Binder design against a Cytophagales TonB C-terminal domain-containing protein

Target sequence, possibly one domain of the protein: MKTIRLFFLLLCFCFSHQAFAQHVFPDVVDNCYLDQFVYETDEILAKLDNEKIIEVVTASWDEKTKKNAEGILGFQVLVDNRGTSCLMSIRNETNIKTKKMNLISSINDNLKWPRMQQKVSVIVVMEFKDGEITMKRMGTKDMKTLIEVGSEGN

Starting binder: SEEVKARIEELARRARDLFNRAMRKDPEKMALFNLIVNSLLQAVANGDPAAMDYVEALMELAKSVPGGDREELVRILRELRDALRQL

All structures and binding outcomes here come from prediction rather than measurement.

Design 1. The thing to know about I36T is that it greatly weakens the predicted interaction with the target. In the parent, here the starting binder, I36 on helix 2 rests against target K144, whose long side chain offers a nonpolar surface. The smaller, more polar threonine only grazes it. Binder R24, E28 and A31 also lose packing against target E93, K136 and V24, respectively, while helix 1 picks up contacts with target F20. The spread of these changes suggests that the binder settles differently in this background. I36 stays.

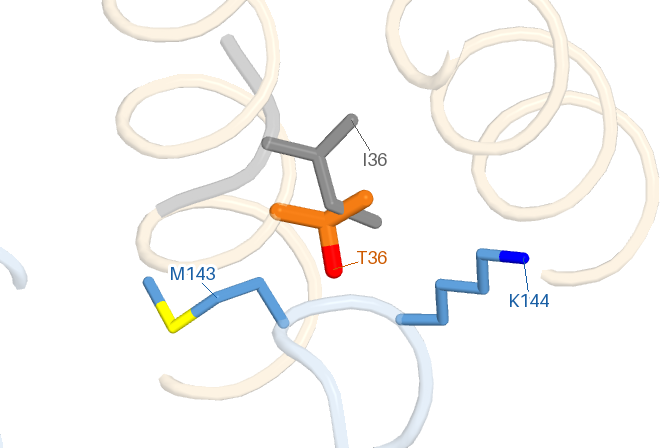
I36T beside target M143 and K144, with the old side chain in gray, the new one in orange and target residues in blue. In every panel, a dashed line is a polar contact in that particular model; only those that persist from model to model count as bonds in the text.

Design 2. Provided E28D+S39G+Y54F is present, the binder's predicted hold on the target loosens sharply. In the parent, E28 on helix 2 forms a salt bridge with target K136 and lies against V125 and M138. Binder S39 brushes target M143, and Y54 on helix 3 covers target M143 and K144. The new complex cannot be placed reliably, so its contacts are unknown. Aspartate has a shorter reach than glutamate and glycine can destabilize a helix, but neither can be singled out. The parent stands.

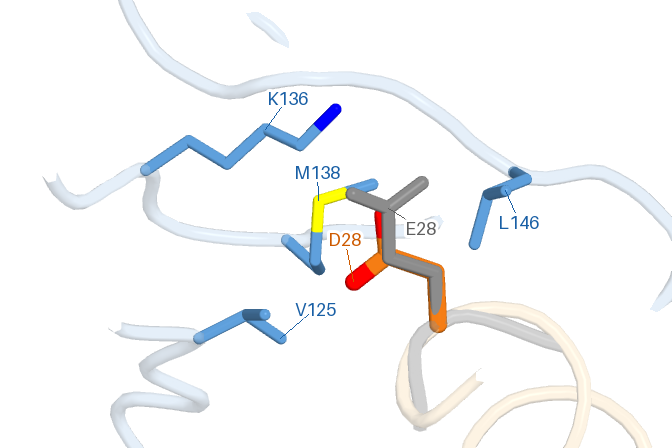
E28D laid onto the parent's pose, with target V125, K136, M138 and L146.

Design 3. If we introduce R16Y+E28Y+M30Q, what we see is much looser predicted binding. Binder Y28 still lies against target K136 and M138, but it has no charge for the salt bridge and gives up V125. Nearby on helix 2, Q30 keeps methionine's contact with target R91 but not with P26, and binder P27 comes away from target F25. Position 16, on helix 1, trades a faint contact with target F20 for one with P26. Lost charge pairing and thinner nonpolar packing may both contribute. None of these replacements is kept.

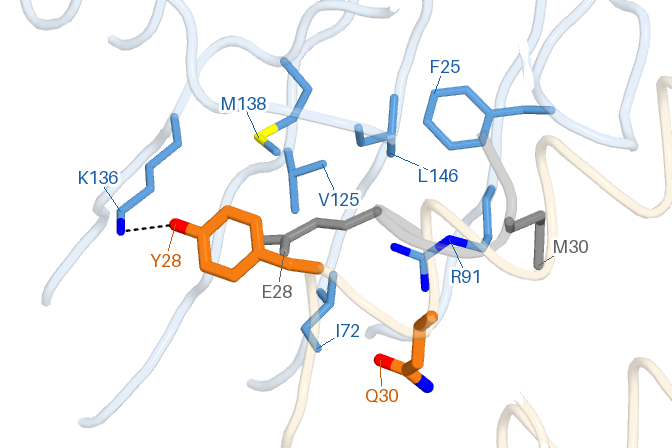
E28Y and M30Q among target F25, I72, R91, V125, K136, M138 and L146.

Design 4. With L35F, the modelled hold of the binder on the target loosens greatly. L35, in helix 2, sits against target Y39 and M143. Phenylalanine keeps both and adds T140, and binder I36 now reaches target M143. However, binder E28 loses its packing on target K136, and binder Y54 loses target K144. The rigid ring may fit this spot poorly and displace other parts of the interface, although these contacts do not fully explain so large a drop. Leucine stays.

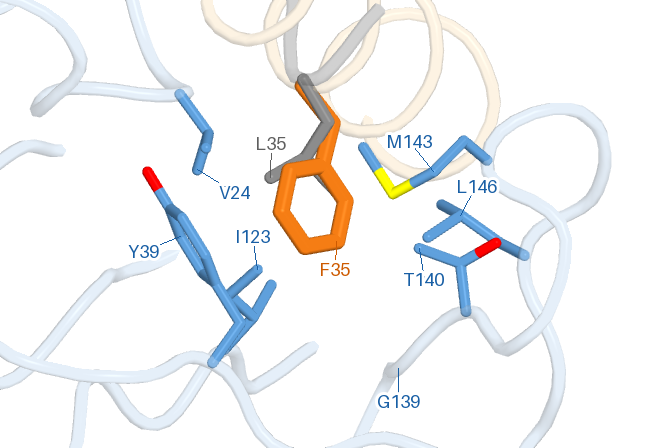
L35F with target V24, Y39, T140, M143 and L146.

Design 5. The thing to know about P27V+A31W+I36Y is that it severely weakens the computed interaction. All of these positions are on helix 2. In the parent, P27 meets target F25, I72 and V125, A31 fits against target V24 and F25, and I36 meets target K144. No trustworthy arrangement emerges for the new complex. Tryptophan in a space that held only a methyl group is a plausible source of crowding, but the valine and tyrosine could matter too. The parent is retained.

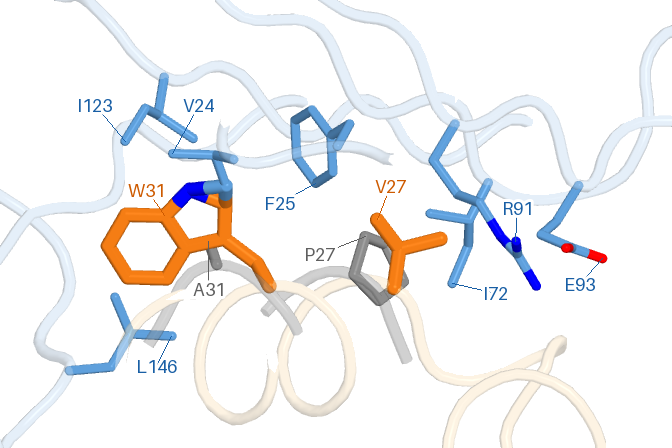
A31W and P27V near target V24, F25, I72, R91, E93, I123 and L146.

Design 6. Provided P27L is present, the binder's hold on the target is predicted to tighten. At the start of helix 2, proline touches target F25, I72 and V125. Leucine gives up F25, keeps I72 and V125, and extends to L73 and R91. Its longer nonpolar side chain probably covers this patch of the target's strands better than the compact proline ring does. The gain comes even though binder E28 loses its packing against target K136. P27L is carried forward, and this design becomes the parent.

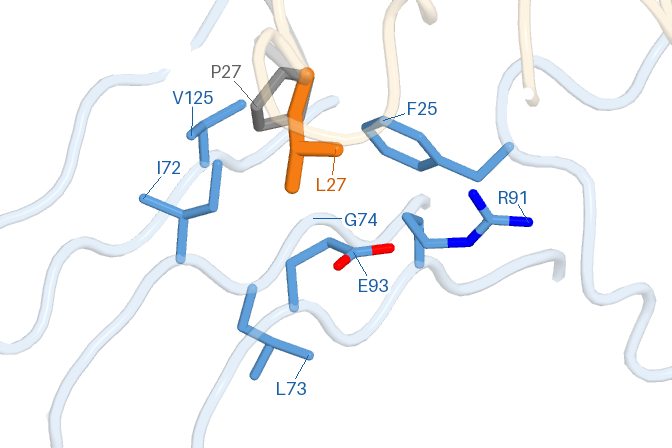
P27L with target F25, I72, L73, G74, R91, E93 and V125.

Design 7. If we introduce K25R+L41G+Y54F, predicted binding stays about steady. Binder position 25, in the loop before helix 2, remains positive and only skims target I72 and E93. Position 41, on helix 2, has no lasting target contact as either leucine or glycine. Binder F54 covers target M143 and K144 just as tyrosine does, which suggests that the ring does the packing and the hydroxyl adds little. With no clear gain, the parent stays.

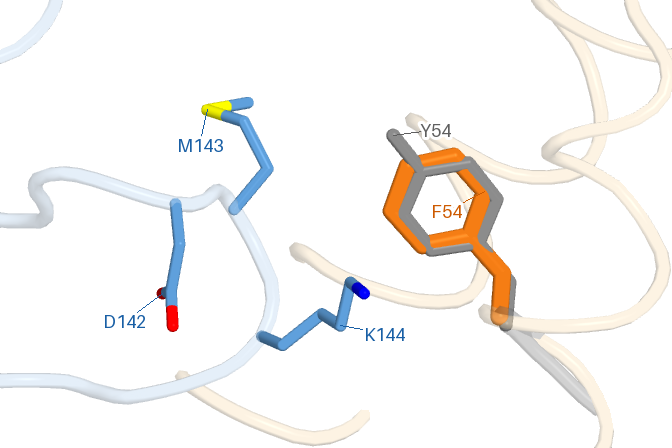
Y54F beside target D142, M143 and K144.

Design 8. With R24K, the predicted hold on the target is essentially unchanged. Both arginine and lysine at this binder loop position lie against target E93. Each offers a long side chain with a positive tip, so they probably suit the acidic neighbor about equally. R24 is retained.

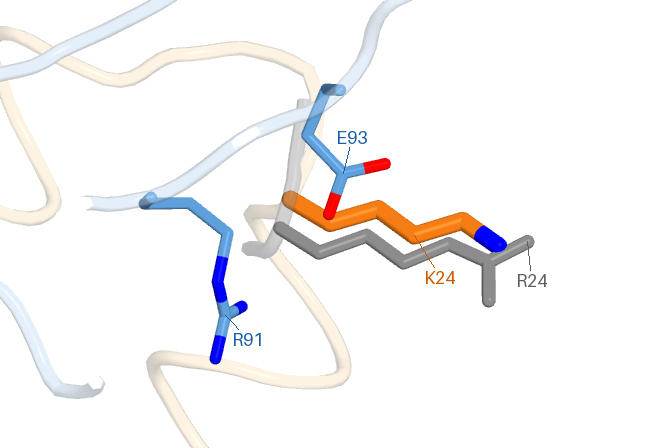
R24K near target R91 and E93.

Design 9. The thing to know about K25R+P66E+R78E is that it leaves the modelled interaction much as it is. Binder R25 again makes only glancing contact with target I72 and E93. Binder positions 66, in a loop, and 78, on helix 4, have no persistent contact with the target before or after. That likely explains why even a charge reversal passes with little effect. The parent is unchanged.

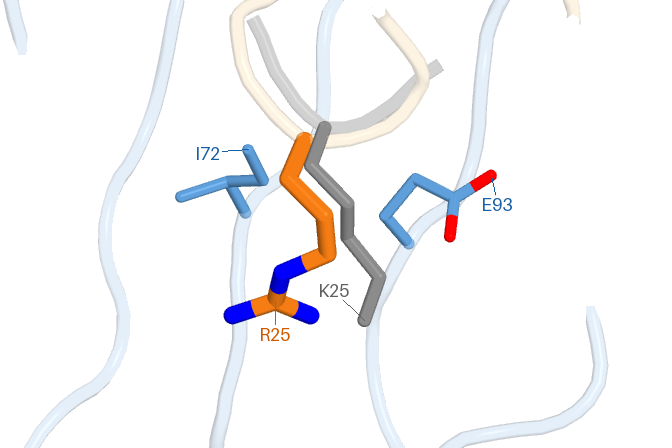
K25R near target I72 and E93.

Design 10. Provided K25R is the only replacement, the binder's predicted grip stays about the same. Lysine and arginine both remain at the fringe of target I72 and E93. Isolated here, the exchange keeps the charge and creates no firm contact, consistent with a minor role for the choice between them. Binder K25 stays.

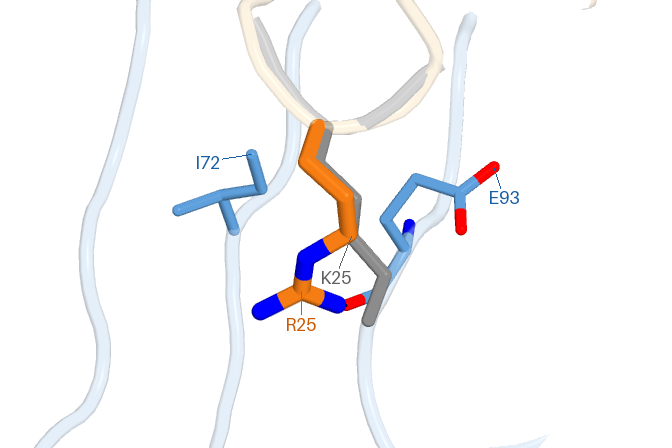
K25R with target I72 and E93.

Design 11. If we introduce K25R+Y54F+E71R, what we see is roughly steady computed binding. Binder R25 stays marginal to target I72 and E93, and binder F54 again preserves the packing on target M143 and K144. Position 71, on helix 4, engages no target residue consistently with either charge. This supports the reading from design 7 that either aromatic residue serves at position 54. Nothing is carried forward.

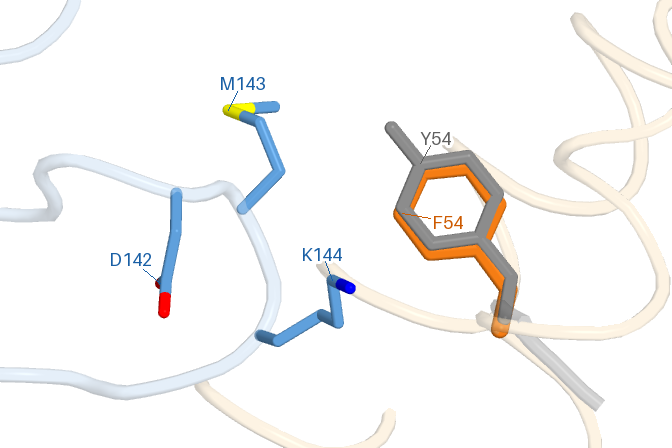
Y54F with target D142, M143 and K144.

Design 12. With Q42S, the predicted hold is about unchanged. In this parent, Q42 on helix 2 has no stable contact with the target, and serine only brushes target F20. Exchanging polar side chains at this edge appears to cost little and offer little. Q42 stays.

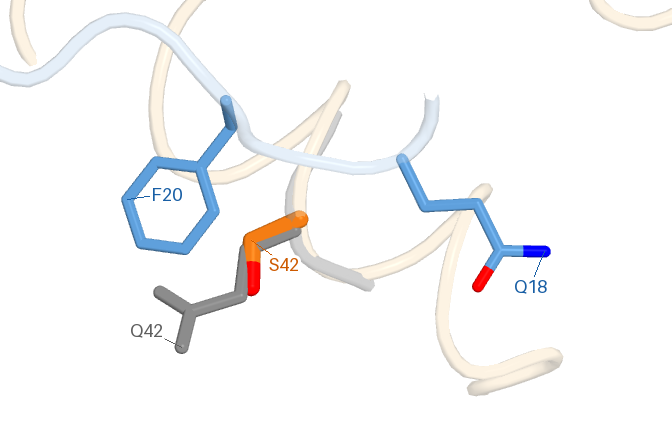
Q42S near target Q18 and F20.

Design 13. The thing to know about L32A+I36T+L41G is that it strengthens the predicted interaction. All of these replacements shrink side chains on helix 2. Binder L32 lies across target K144, T145 and L146, whereas alanine keeps only L146. Binder T36 still packs against target K144 and now hydrogen-bonds to its backbone, and G41 lightly touches target F20. Binder S39 gains a hydrogen bond to the backbone of target M143, and binder L35 reaches target L146, while binder N20 loses target P26. Smaller side chains may let this target loop come close enough for backbone bonding. I36T alone does badly in design 1, where the binder still has P27, L32 and L41, so its effect appears to depend on its surroundings. No single replacement can take the credit, and the whole set passes into the new parent.

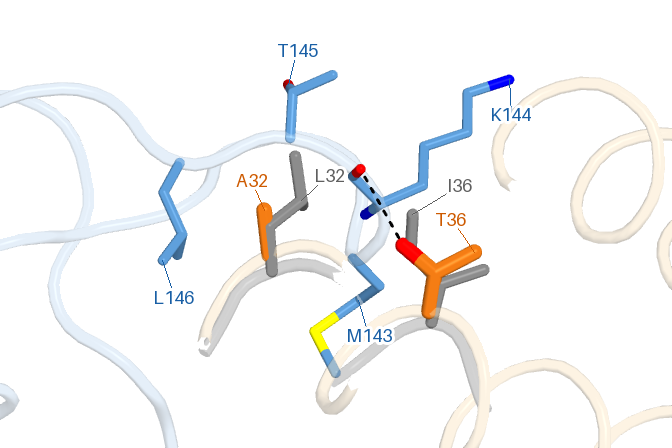
L32A and I36T beside target M143, K144, T145 and L146.

Design 14. Provided R24V+L35V+Y54I is present, the modelled hold on the target loosens greatly. Valine at binder position 24 cannot keep arginine's salt bridge to target E93. Binder V35 retains target V24, Y39 and T140 but falls short of M143 and L146. Binder I54 loses target K144 and scarcely meets M143. The hydrogen bond from binder T36 to target K144 also disappears, as does the packing of binder A31 on target V24. New contacts from helix 1 to target F20, and from binder E28 to target V125, do not compensate. Each replacement removes something, so the blame cannot be divided. The parent stands.

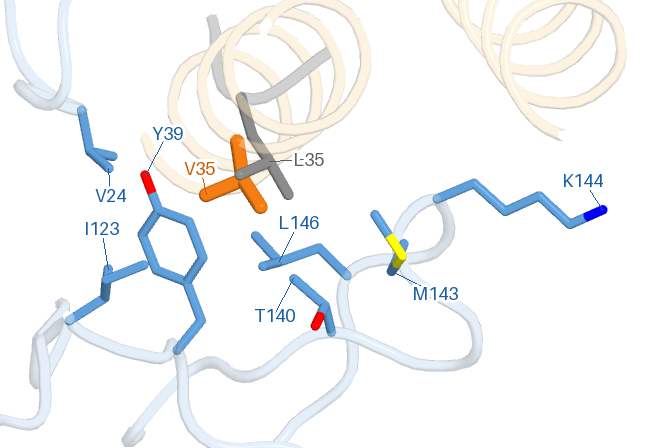
L35V among target V24, Y39, I123, T140, M143, K144 and L146.

Design 15. If we introduce L35K, what we see is far looser predicted binding. Binder L35 nestles among target V24, Y39, T140, M143 and L146, while lysine keeps only Y39 and T140. Binder T36 loses both its packing and its hydrogen bond with target K144, and binder S39 loses its bond to target M143. A charged tip probably suits this largely nonpolar site poorly. Taken with L35F, this suggests that the site needs leucine's shape as well as its hydrophobicity. L35 stays.

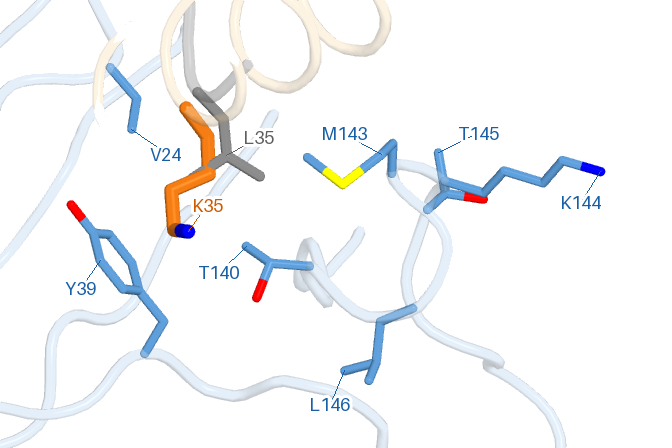
L35K among target V24, Y39, T140, M143, K144, T145 and L146.

The best overall is design 13, which carries P27L+L32A+I36T+L41G. It is predicted to bind far better than the starting binder, and its interface is modelled with confidence.

Final binder: SEEVKARIEELARRARDLFNRAMRKDLEKMAAFNLTVNSLGQAVANGDPAAMDYVEALMELAKSVPGGDREELVRILRELRDALRQL

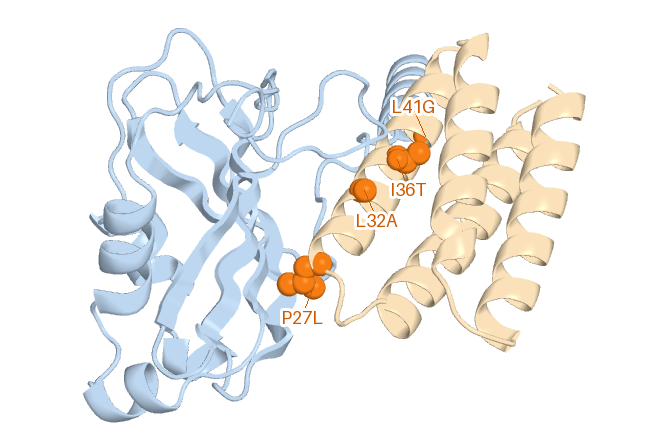
The whole final complex, with the target in pale blue, the binder in pale orange and side chains that differ from the start as orange spheres.

The predictions favor an interface carried mainly by binder helix 2. They prefer leucine to proline at position 27, against target I72, L73, R91 and V125, and they favor leucine at 35, among target V24, Y39, T140, M143 and L146. Small A32 and polar T36, introduced together with G41, accompany hydrogen bonds from binder T36 and S39 to the backbone of target K144 and M143. Tyrosine or phenylalanine at binder position 54 covers that same loop.

The best model also pairs binder R24 with target E93 and binder E28 with target K136, and lysine serves at 24 in the earlier parent. Binder M30 and A31 provide nonpolar packing along target V24 to P26, while binder N34 and N38 hydrogen-bond to the backbone of target A21, H23 and V24. These contacts are not tested singly.

The predictions argue against phenylalanine or lysine at 35, and against I36T on its own in the starting binder. Bulk at 31, loss of glutamate at 28, and valine at 24 or 35 with isoleucine at 54 also look risky, though they appear only in combinations. The replacements tried at binder positions 25, 42, 66, 71 and 78 offer little predicted gain.